Researcher: The target is the SAM domain-containing protein from Diversisporales, and I need its sequence first: MSNLPTVEHVKTWSQEDVKIFLQNNKIELDLEDKDIEILYNQKVKGSNFFDFTITDFKRWKIPLKPAKKIVKLIKDIQKESTIVIGK
The binder is a 90-residue minibinder, and this is the starting design: PTLREILAEIIRLLERLVRLSGGLRPEELREAKAMVERDPNRESLSSAKQVLTQLQIEIRHRGEETEAMARALERAKAAAARAMRILKAQ

Predicted starting complex, target first:
């Protein structure tokens, strides 16, 4: 998937920004609005976005399929940023 | 509307957003348009949605969104989502 945001950009995101991002990717992530609301209520935002694991999502009762897709997306964003860091 | 018509709308809206965005991500918008034109598939549409999403967030941070830009963004996102649903069902 091209045009992913950088880790640096994501870390500036508020809870509302993360909510927008997840809403715009509902189809790709197999998310429902109720799952996005759960993540919002857990204070998911840019500064902590990369810290969550499959165990965290399971604890919050996010279905396994979208949870795995979010974890993969997190890894893909981090992969893109390590390429950019080659300064 | 047919998939062809939805794709044509996405392409027109991406081109319009290059002009409306005030210099935000013009090369990425043009690239997204070209990718959808060349290979109208789930990957190119997802890529276009990423550009639209980052633009939406950046405009929120700047607080300089015009009504025309907001409308074009929402229409492009909705059209991309609609096209994605059609393609996913195939």
């Amino acid at each position: 998937m091209s045009n992913l945001p950088t880790v640096e950009h994501v870390k500036t995101w508020s809870q509302e920004d993360v909510k927008i991002f997840l809403q715009n990717n509902k189809i790709e992530l197999d998310l429902e609005d109720k799952d996005i609301e759960i993540l919002y209520n857990q204070k998911v935002k840019g500064s902590n976005f990369f810290d969550f694991t499959i165990t965290d999502f399971k604890r919050w009762k996010i279905p396994l399929k979208p949870a795995k897709k979010i974890v993969k997306l997190i890894k893909d964003i981090q992969k893109e940023s390590t390429i950019v860091i080659g300064k | 509307p047919t998939l062809r018509e939805i794709l044509a709308e996405i392409i027109r809206l991406l081109e319009r957003l290059v002009r409306l965005s005030g210099g935000l991500r013009p090369e990425e918008l043009r690239e997204a348009k070209a990718m959808v034109e060349r290979d109208p598939n789930r990957e190119s549409l997802s890529s276009a949605k990423q550009v639209l999403t980052q633009l939406q967030i950046e405009i929120r941070h700047r607080g300089e969104e015009t009504e025309a830009m907001a409308r074009a963004l929402e229409r492009a996102k909705a059209a991309a989502a609609r096209a994605m649903r059609i393609l996913k069902a195939q």
How does it sit on the target?

Modeller: Mostly through its helix 3, with helix 4 alongside. In helix 3, I57 packs on the target's W13 and D17, R60 pairs with D17, and Q56 reaches I20 and N24. Further up that helix, S46, S47, K49, Q50 and Q54 meet the target's first residues and the stretch from N24 to E28. In helix 4, M84 and R85 cover the target's I27, while K88 pairs with D30. All of this, including every effect on binding, is estimated from modelled structures and has not been tested experimentally.

Researcher: Trial one is I57Y/K77H/A81V. Before I put it on the order sheet, tell me: does it hurt binding to the target?

Modeller: Yes, the predicted binding suffers badly, so the template stays as it is. I57 sits against the target's W13 and D17, K77 hydrogen-bonds to N24, and A81 only grazes I27. With all three changed, the model gives no reliable placement, so there are no new contacts to read. A bulkier, more polar tyrosine may not fit where I57 sits, but this trial can't separate the three mutations.

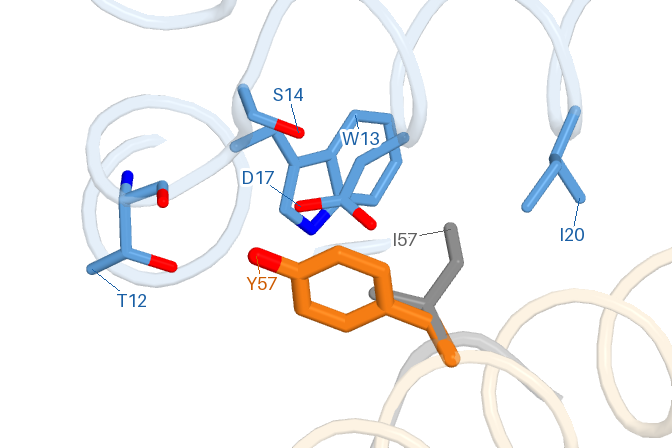
I57Y, laid onto the earlier design's pose, with the target's T12, W13, S14, D17 and I20; old side chain gray, new one orange, target residues blue. In every panel, a dashed line is a polar contact in that particular model; the description keeps to bonds found in a majority of the models.

Researcher: Then take I57Y alone. Any binding penalty?

Modeller: Yes, a large predicted penalty, and the template keeps I57. Again the model can't place the variant reliably. This single mutation is enough to spoil the prediction, which suggests that the site near W13 and D17 prefers isoleucine to a larger aromatic ring carrying a hydroxyl. It doesn't clear K77H or A81V, which remain untested on their own.

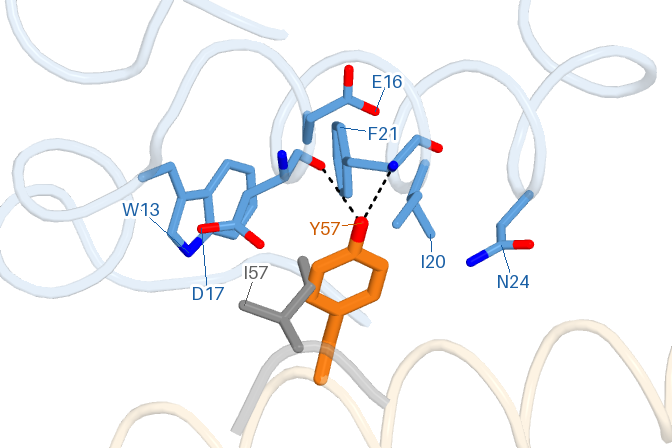
I57Y with the target's W13, E16, D17, I20, F21 and N24.

Researcher: I only have budget for variants that improve binding. Does R60E/K88A qualify?

Modeller: It doesn't; predicted binding drops sharply, and the template is unchanged. R60 forms a salt bridge with the target's D17 and packs on E16 and I20, while K88 has its own salt bridge with D30. The variant has no trustworthy pose. A likely reason is charge: E60 would put a negative group near two acidic target residues, and A88 gives up a positive one. The shares can't be divided.

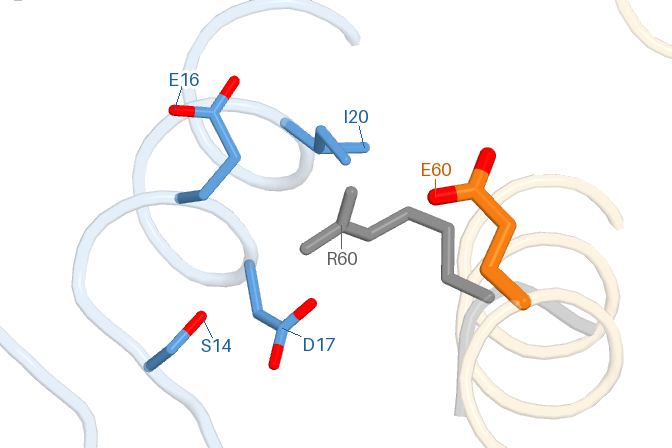
R60E, laid onto the earlier design's pose, with the target's S14, E16, D17 and I20.

Researcher: Is the R25K/R60G variant a weaker or stronger partner for the target?

Modeller: Weaker, by prediction, though the drop is less severe than the last one. The template stays. R25, in a loop, makes only slight contact with the target's H9, and K25 makes none that lasts. At 60 the loss is greater: glycine has no side chain, so the contacts with E16, I20 and D17 all go. That probably matters more, but the two mutations were made together.

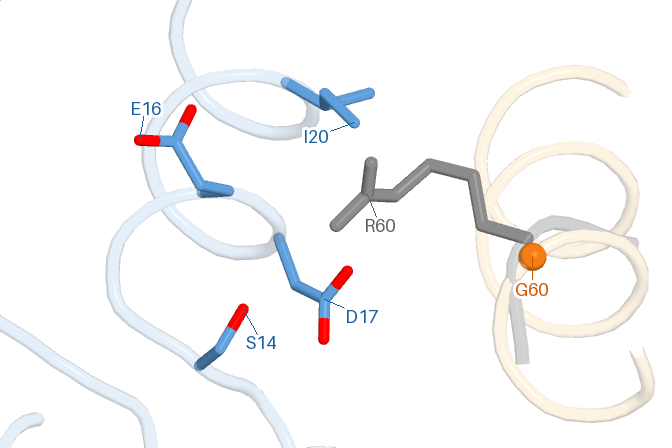
R60G with the target's S14, E16, D17 and I20.

Researcher: True or false: R60M makes the binder a weaker binder of the target.

Modeller: True, it is predicted to become weaker, and R60 stays in the template. M60 still packs on the target's I20 but loses E16 and the salt bridge with D17. Elsewhere, S46 loses its hydrogen bond to the target's E28. Methionine is uncharged, so the missing charge pairing is a plausible cost in this template.

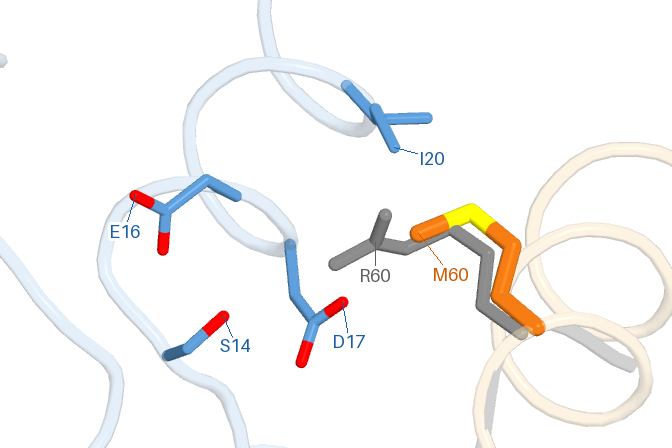
R60M with the target's S14, E16, D17 and I20.

Researcher: After Q56V, how well does this binder bind?

Modeller: Probably much less well than before, so Q56 stays. The glutamine packs on the target's I20 and hydrogen-bonds to N24; V56 keeps only the I20 contact. Valine's side chain can't hydrogen-bond, which may be part of the cost. Other contacts shift too: binder residues R25 and E28 gain some with H9 and N3, while S46, Q50 and V51 lose some.

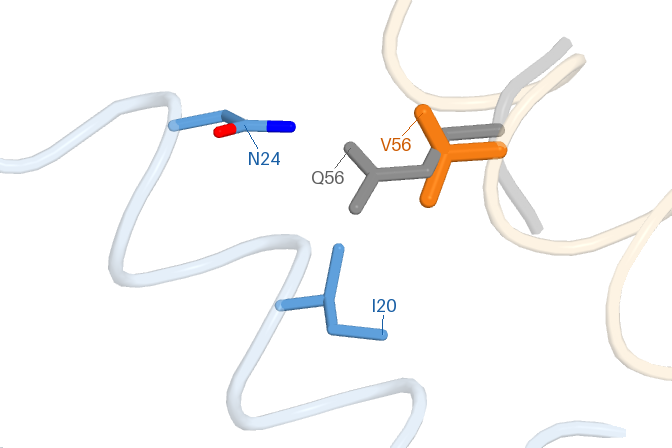
Q56V with the target's I20 and N24.

Researcher: Next is Q56W/H61F. Before I put it on the order sheet, does it hurt binding?

Modeller: Yes, the model expects a severe loss, and the template doesn't move. Q56 has the contacts just described, and H61 hydrogen-bonds to the target's D17. The double variant has no dependable pose. Tryptophan is much larger than glutamine, and phenylalanine can't replace histidine's hydrogen bond, so either change could be to blame.

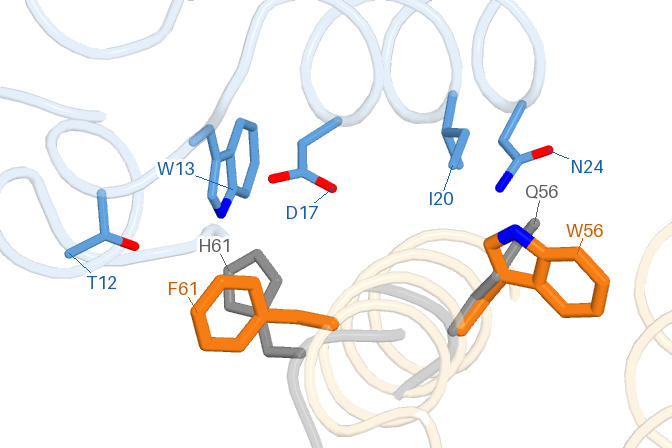
H61F and Q56W, laid onto the earlier design's pose, with the target's T12, W13, D17, I20 and N24.

Researcher: Any binding penalty from Q50N?

Modeller: None; it's a predicted bonus, and N50 enters the template. Q50 packs on the target's M1 and N3 and hydrogen-bonds to N25. N50 keeps N3, drops the other two, and its side chain hydrogen-bonds to the backbone of S2. The shorter amide may simply suit this spot better. Nearby, K49 now packs on the target's E28 and K88 reaches the backbone of I27, while S46 loses its hydrogen bond to E28 and T53 its packing on N24.

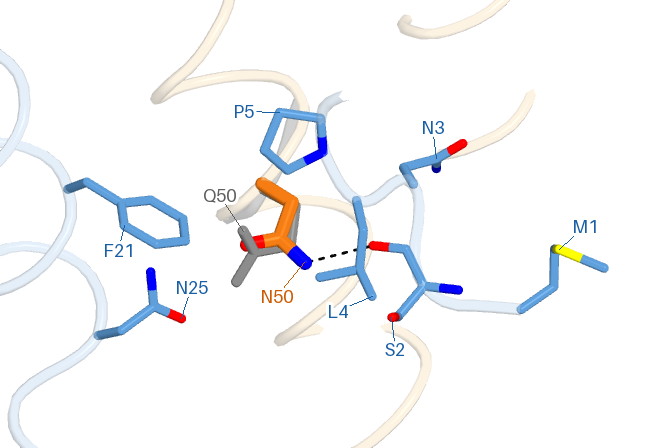
Q50N with the target's M1, S2, N3, L4, P5, F21 and N25.

Researcher: I still only have budget for improvements. Does N50S/E58Y qualify?

Modeller: It doesn't; predicted binding falls a long way, and N50 stays. S50 still packs on the target's N3 and hydrogen-bonds to backbone, now that of N3 instead of S2. E58 only brushes H9, and Y58 has no lasting contact. These changes look too small for so large a drop, so the contacts don't explain it, nor do they say which mutation is responsible.

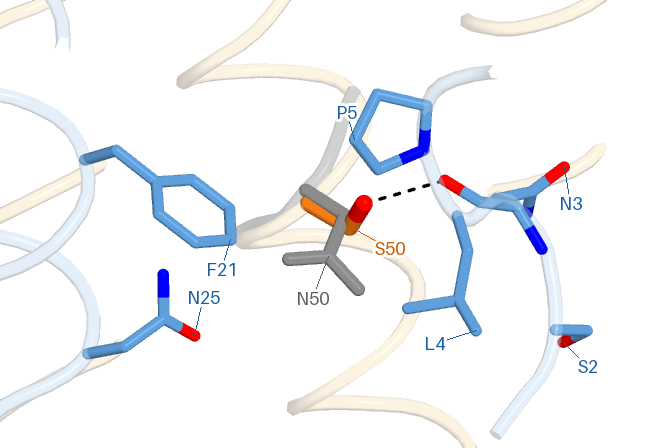
N50S with the target's S2, N3, L4, P5, F21 and N25.

Researcher: Is the D39E/S46R/E64D variant a weaker or stronger partner?

Modeller: Stronger, according to the model, and all three mutations join the template. Residues 39 and 64 lie in loops and don't touch the target before or after. S46, at the start of the helix 3 contact surface, barely meets the target's E28, whereas R46 packs on it. A positive side chain beside an acidic one makes sense, so R46 is the likeliest contributor, though it isn't isolated.

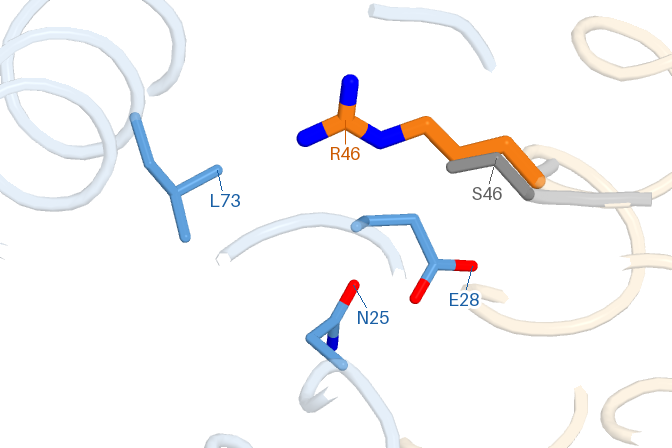
S46R with the target's N25, E28 and L73.

Researcher: True or false: R46N/R60K/A81E makes the binder a weaker binder of the target.

Modeller: True, and by a wide margin in the prediction; the template holds. N46 hardly meets the target's E28. K60 keeps both the D17 salt bridge and the I20 packing, and E81 gains packing on I27. Around them, K49 loses its packing on E28 and K88 its hydrogen bond to the I27 backbone, while T53 and K77 gain contacts with N24. Losing the positive charge at 46 is a reasonable suspect, not a proven one.

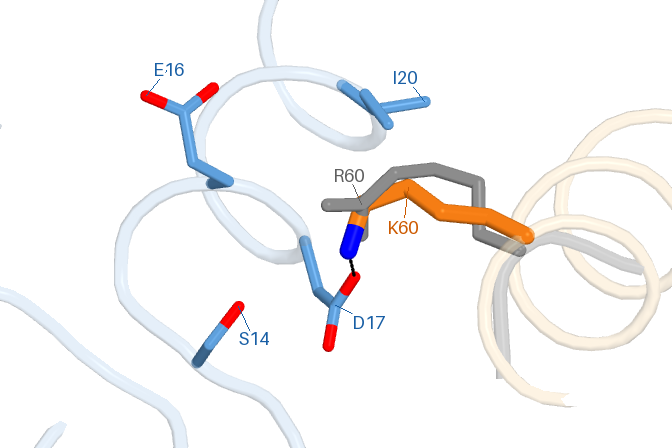
R60K with the target's S14, E16, D17 and I20.

Researcher: After M84Q/R85A/K88A, how well does this binder bind?

Modeller: Probably less well than before, so the template keeps all three helix 4 residues. Q84 still packs on the target's I27 but leaves E28; A85 and A88 lose their contacts. That removes K88's salt bridge with D30, though also its closeness to the like-charged K69. R46 gains a salt bridge with E28, evidently not enough to compensate. The trimmed side chains probably leave helix 4 with too little grip, with no telling which matters most.

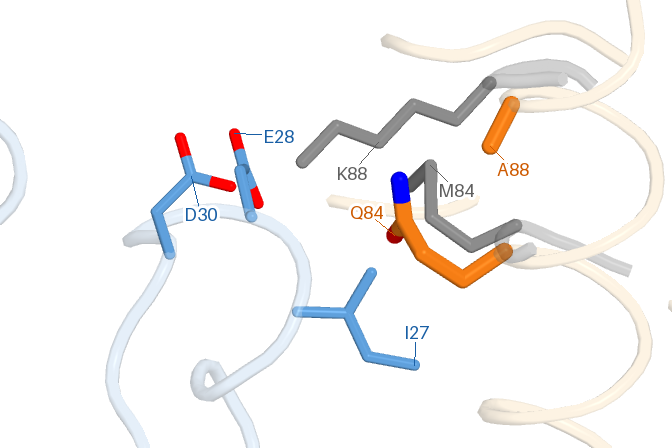
M84Q and K88A with the target's I27, E28 and D30.

Researcher: Before L29T/K49R goes on the order sheet, does it hurt binding?

Modeller: No, it's predicted to help, and both mutations are carried forward. L29, in helix 2, has no contact with the target, and neither does T29. K49 and R49 both pair with the target's E28; R49 swaps a hydrogen bond to the N24 backbone for one to N25. R42 also gains a salt bridge with E28, and the binder's own E28 now meets N3, while R60 loses its packing on I20. Arginine can make several polar contacts at once, which may favor it at 49, but L29T came along with it.

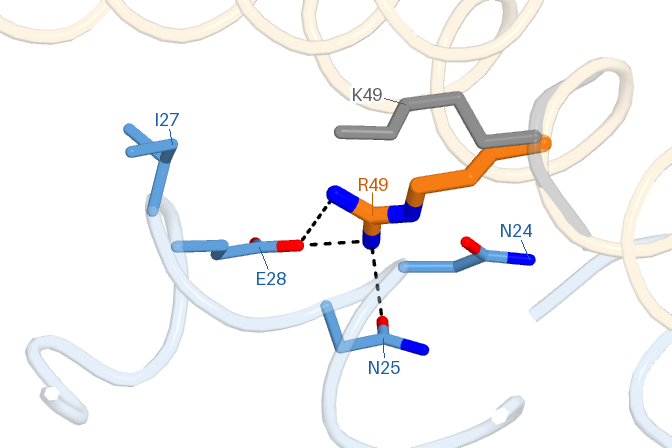
K49R with the target's N24, N25, I27 and E28.

Researcher: Any binding penalty from R46V/A81E/K88A?

Modeller: Yes, a heavy one by prediction, and the template is unchanged. V46 still packs on the target's M1 but loses the salt bridge with E28, and R42 loses its own. A88 gives up the contacts with I27 and D30, while E81 gains packing on I27. R49 turns from packing on E28 towards N24. Two positive charges are gone and a negative one is added near an acidic patch, a likely but shared cause.

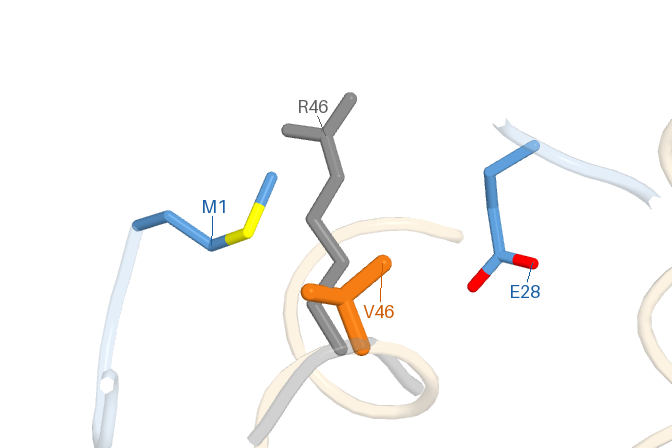
R46V with the target's M1 and E28.

Researcher: Does I86G qualify for a budget reserved for improvements?

Modeller: It doesn't; predicted binding is flat, so I86 stays. This helix 4 residue doesn't touch the target, and neither does the glycine, which fits the lack of effect.

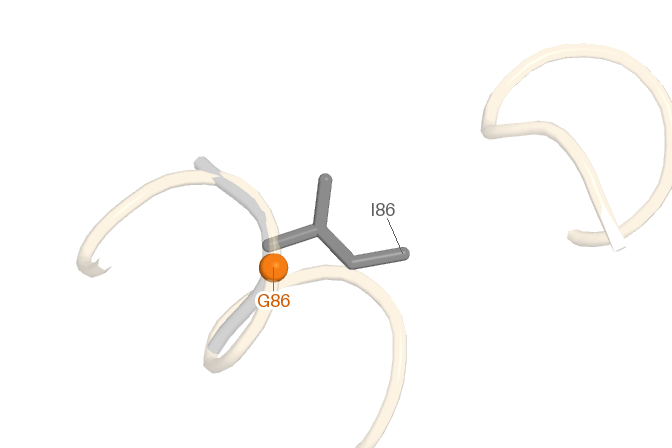
I86G, with no target residue close enough to be drawn.

Researcher: Is the E31Q variant a weaker or stronger partner?

Modeller: Apparently neither, in the model's estimate, and E31 stays. In helix 2, E31 only skims the target's S2 and N3, and Q31 does the same with M1 and N3. With so little contact, losing the charge seems to matter little.

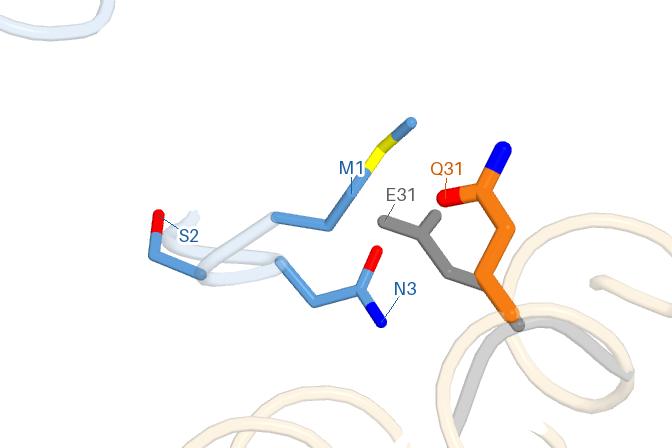
E31Q with the target's M1, S2 and N3.

Researcher: True or false: R60I makes the binder a weaker binder.

Modeller: False; its predicted binding barely shifts, and the template keeps R60. That is surprising, because the arginine's hydrogen bond to the target's S14 and its salt bridge with D17 both go, leaving I60 just grazing I20. R46, R49 and N50 pick up contacts with N3, N25 and the L4 backbone, while the binder's E28 and S47 lose some. Those gains may offset the loss, but the contacts don't settle it.

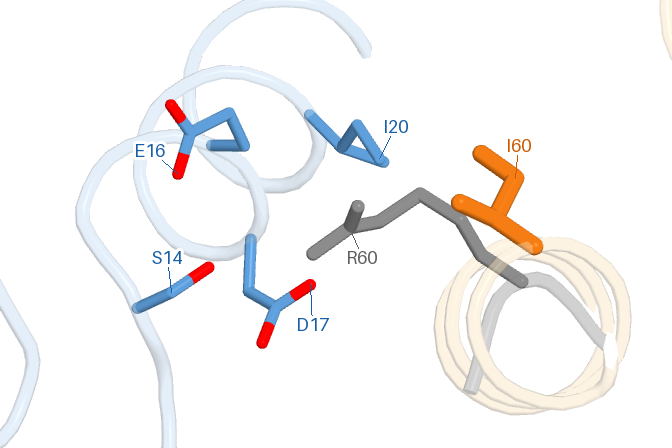
R60I with the target's S14, E16, D17 and I20.

Researcher: So which design comes out best, and what does it carry?

Modeller: The template from the L29T/K49R trial, predicted to be far better than the start. It carries L29T/D39E/S46R/K49R/Q50N/E64D: PTLREILAEIIRLLERLVRLSGGLRPEETREAKAMVEREPNRESLRSARNVLTQLQIEIRHRGDETEAMARALERAKAAAARAMRILKAQ

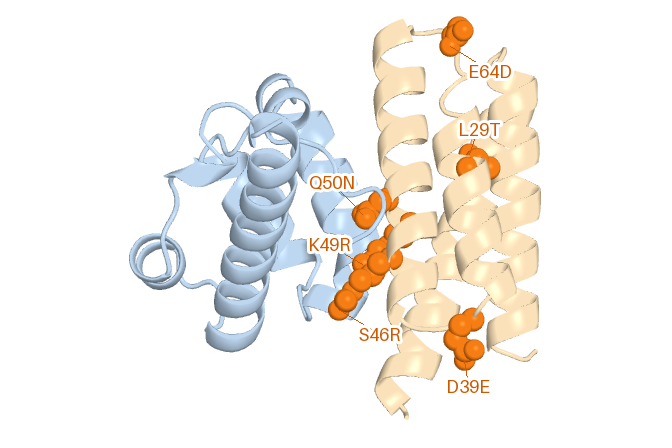
The whole final complex, target pale blue and binder pale orange, with the side chains that differ from the start as orange spheres.

Researcher: What does this target want from a binder?

Modeller: The predictions favor a helix 3 that carries most of the interface. At 57, keep a compact greasy residue against W13, D17 and I20; tyrosine fails even alone. At 56, keep glutamine, which combines packing on I20 with a hydrogen bond to N24; valine alone is costly. At 50, asparagine beats glutamine beside the target's first residues, and serine looks poor, though it was only tried with E58Y.

Around the target's E28, the predictions favor positive side chains: arginine at 46 and 49, helped by R42. The support at 46 and 49 comes from combined mutations, so it is suggestive only. In helix 4, M84, R85 and K88 are worth keeping together, since every combination that removed K88 scored as a loss, though K88A was never tried alone.

Position 60 depends on its surroundings. Losing the arginine hurt in the starting design, yet isoleucine was neutral later, so a positive residue facing D17 is a sensible default, not a strict rule. Avoid an oversized side chain at 57, loss of the hydrogen-bonding group at 56, and stripping positive charge from the surface facing E28 and D30. Positions with little or no contact, such as 31 and 86, look tolerant and offer little to gain.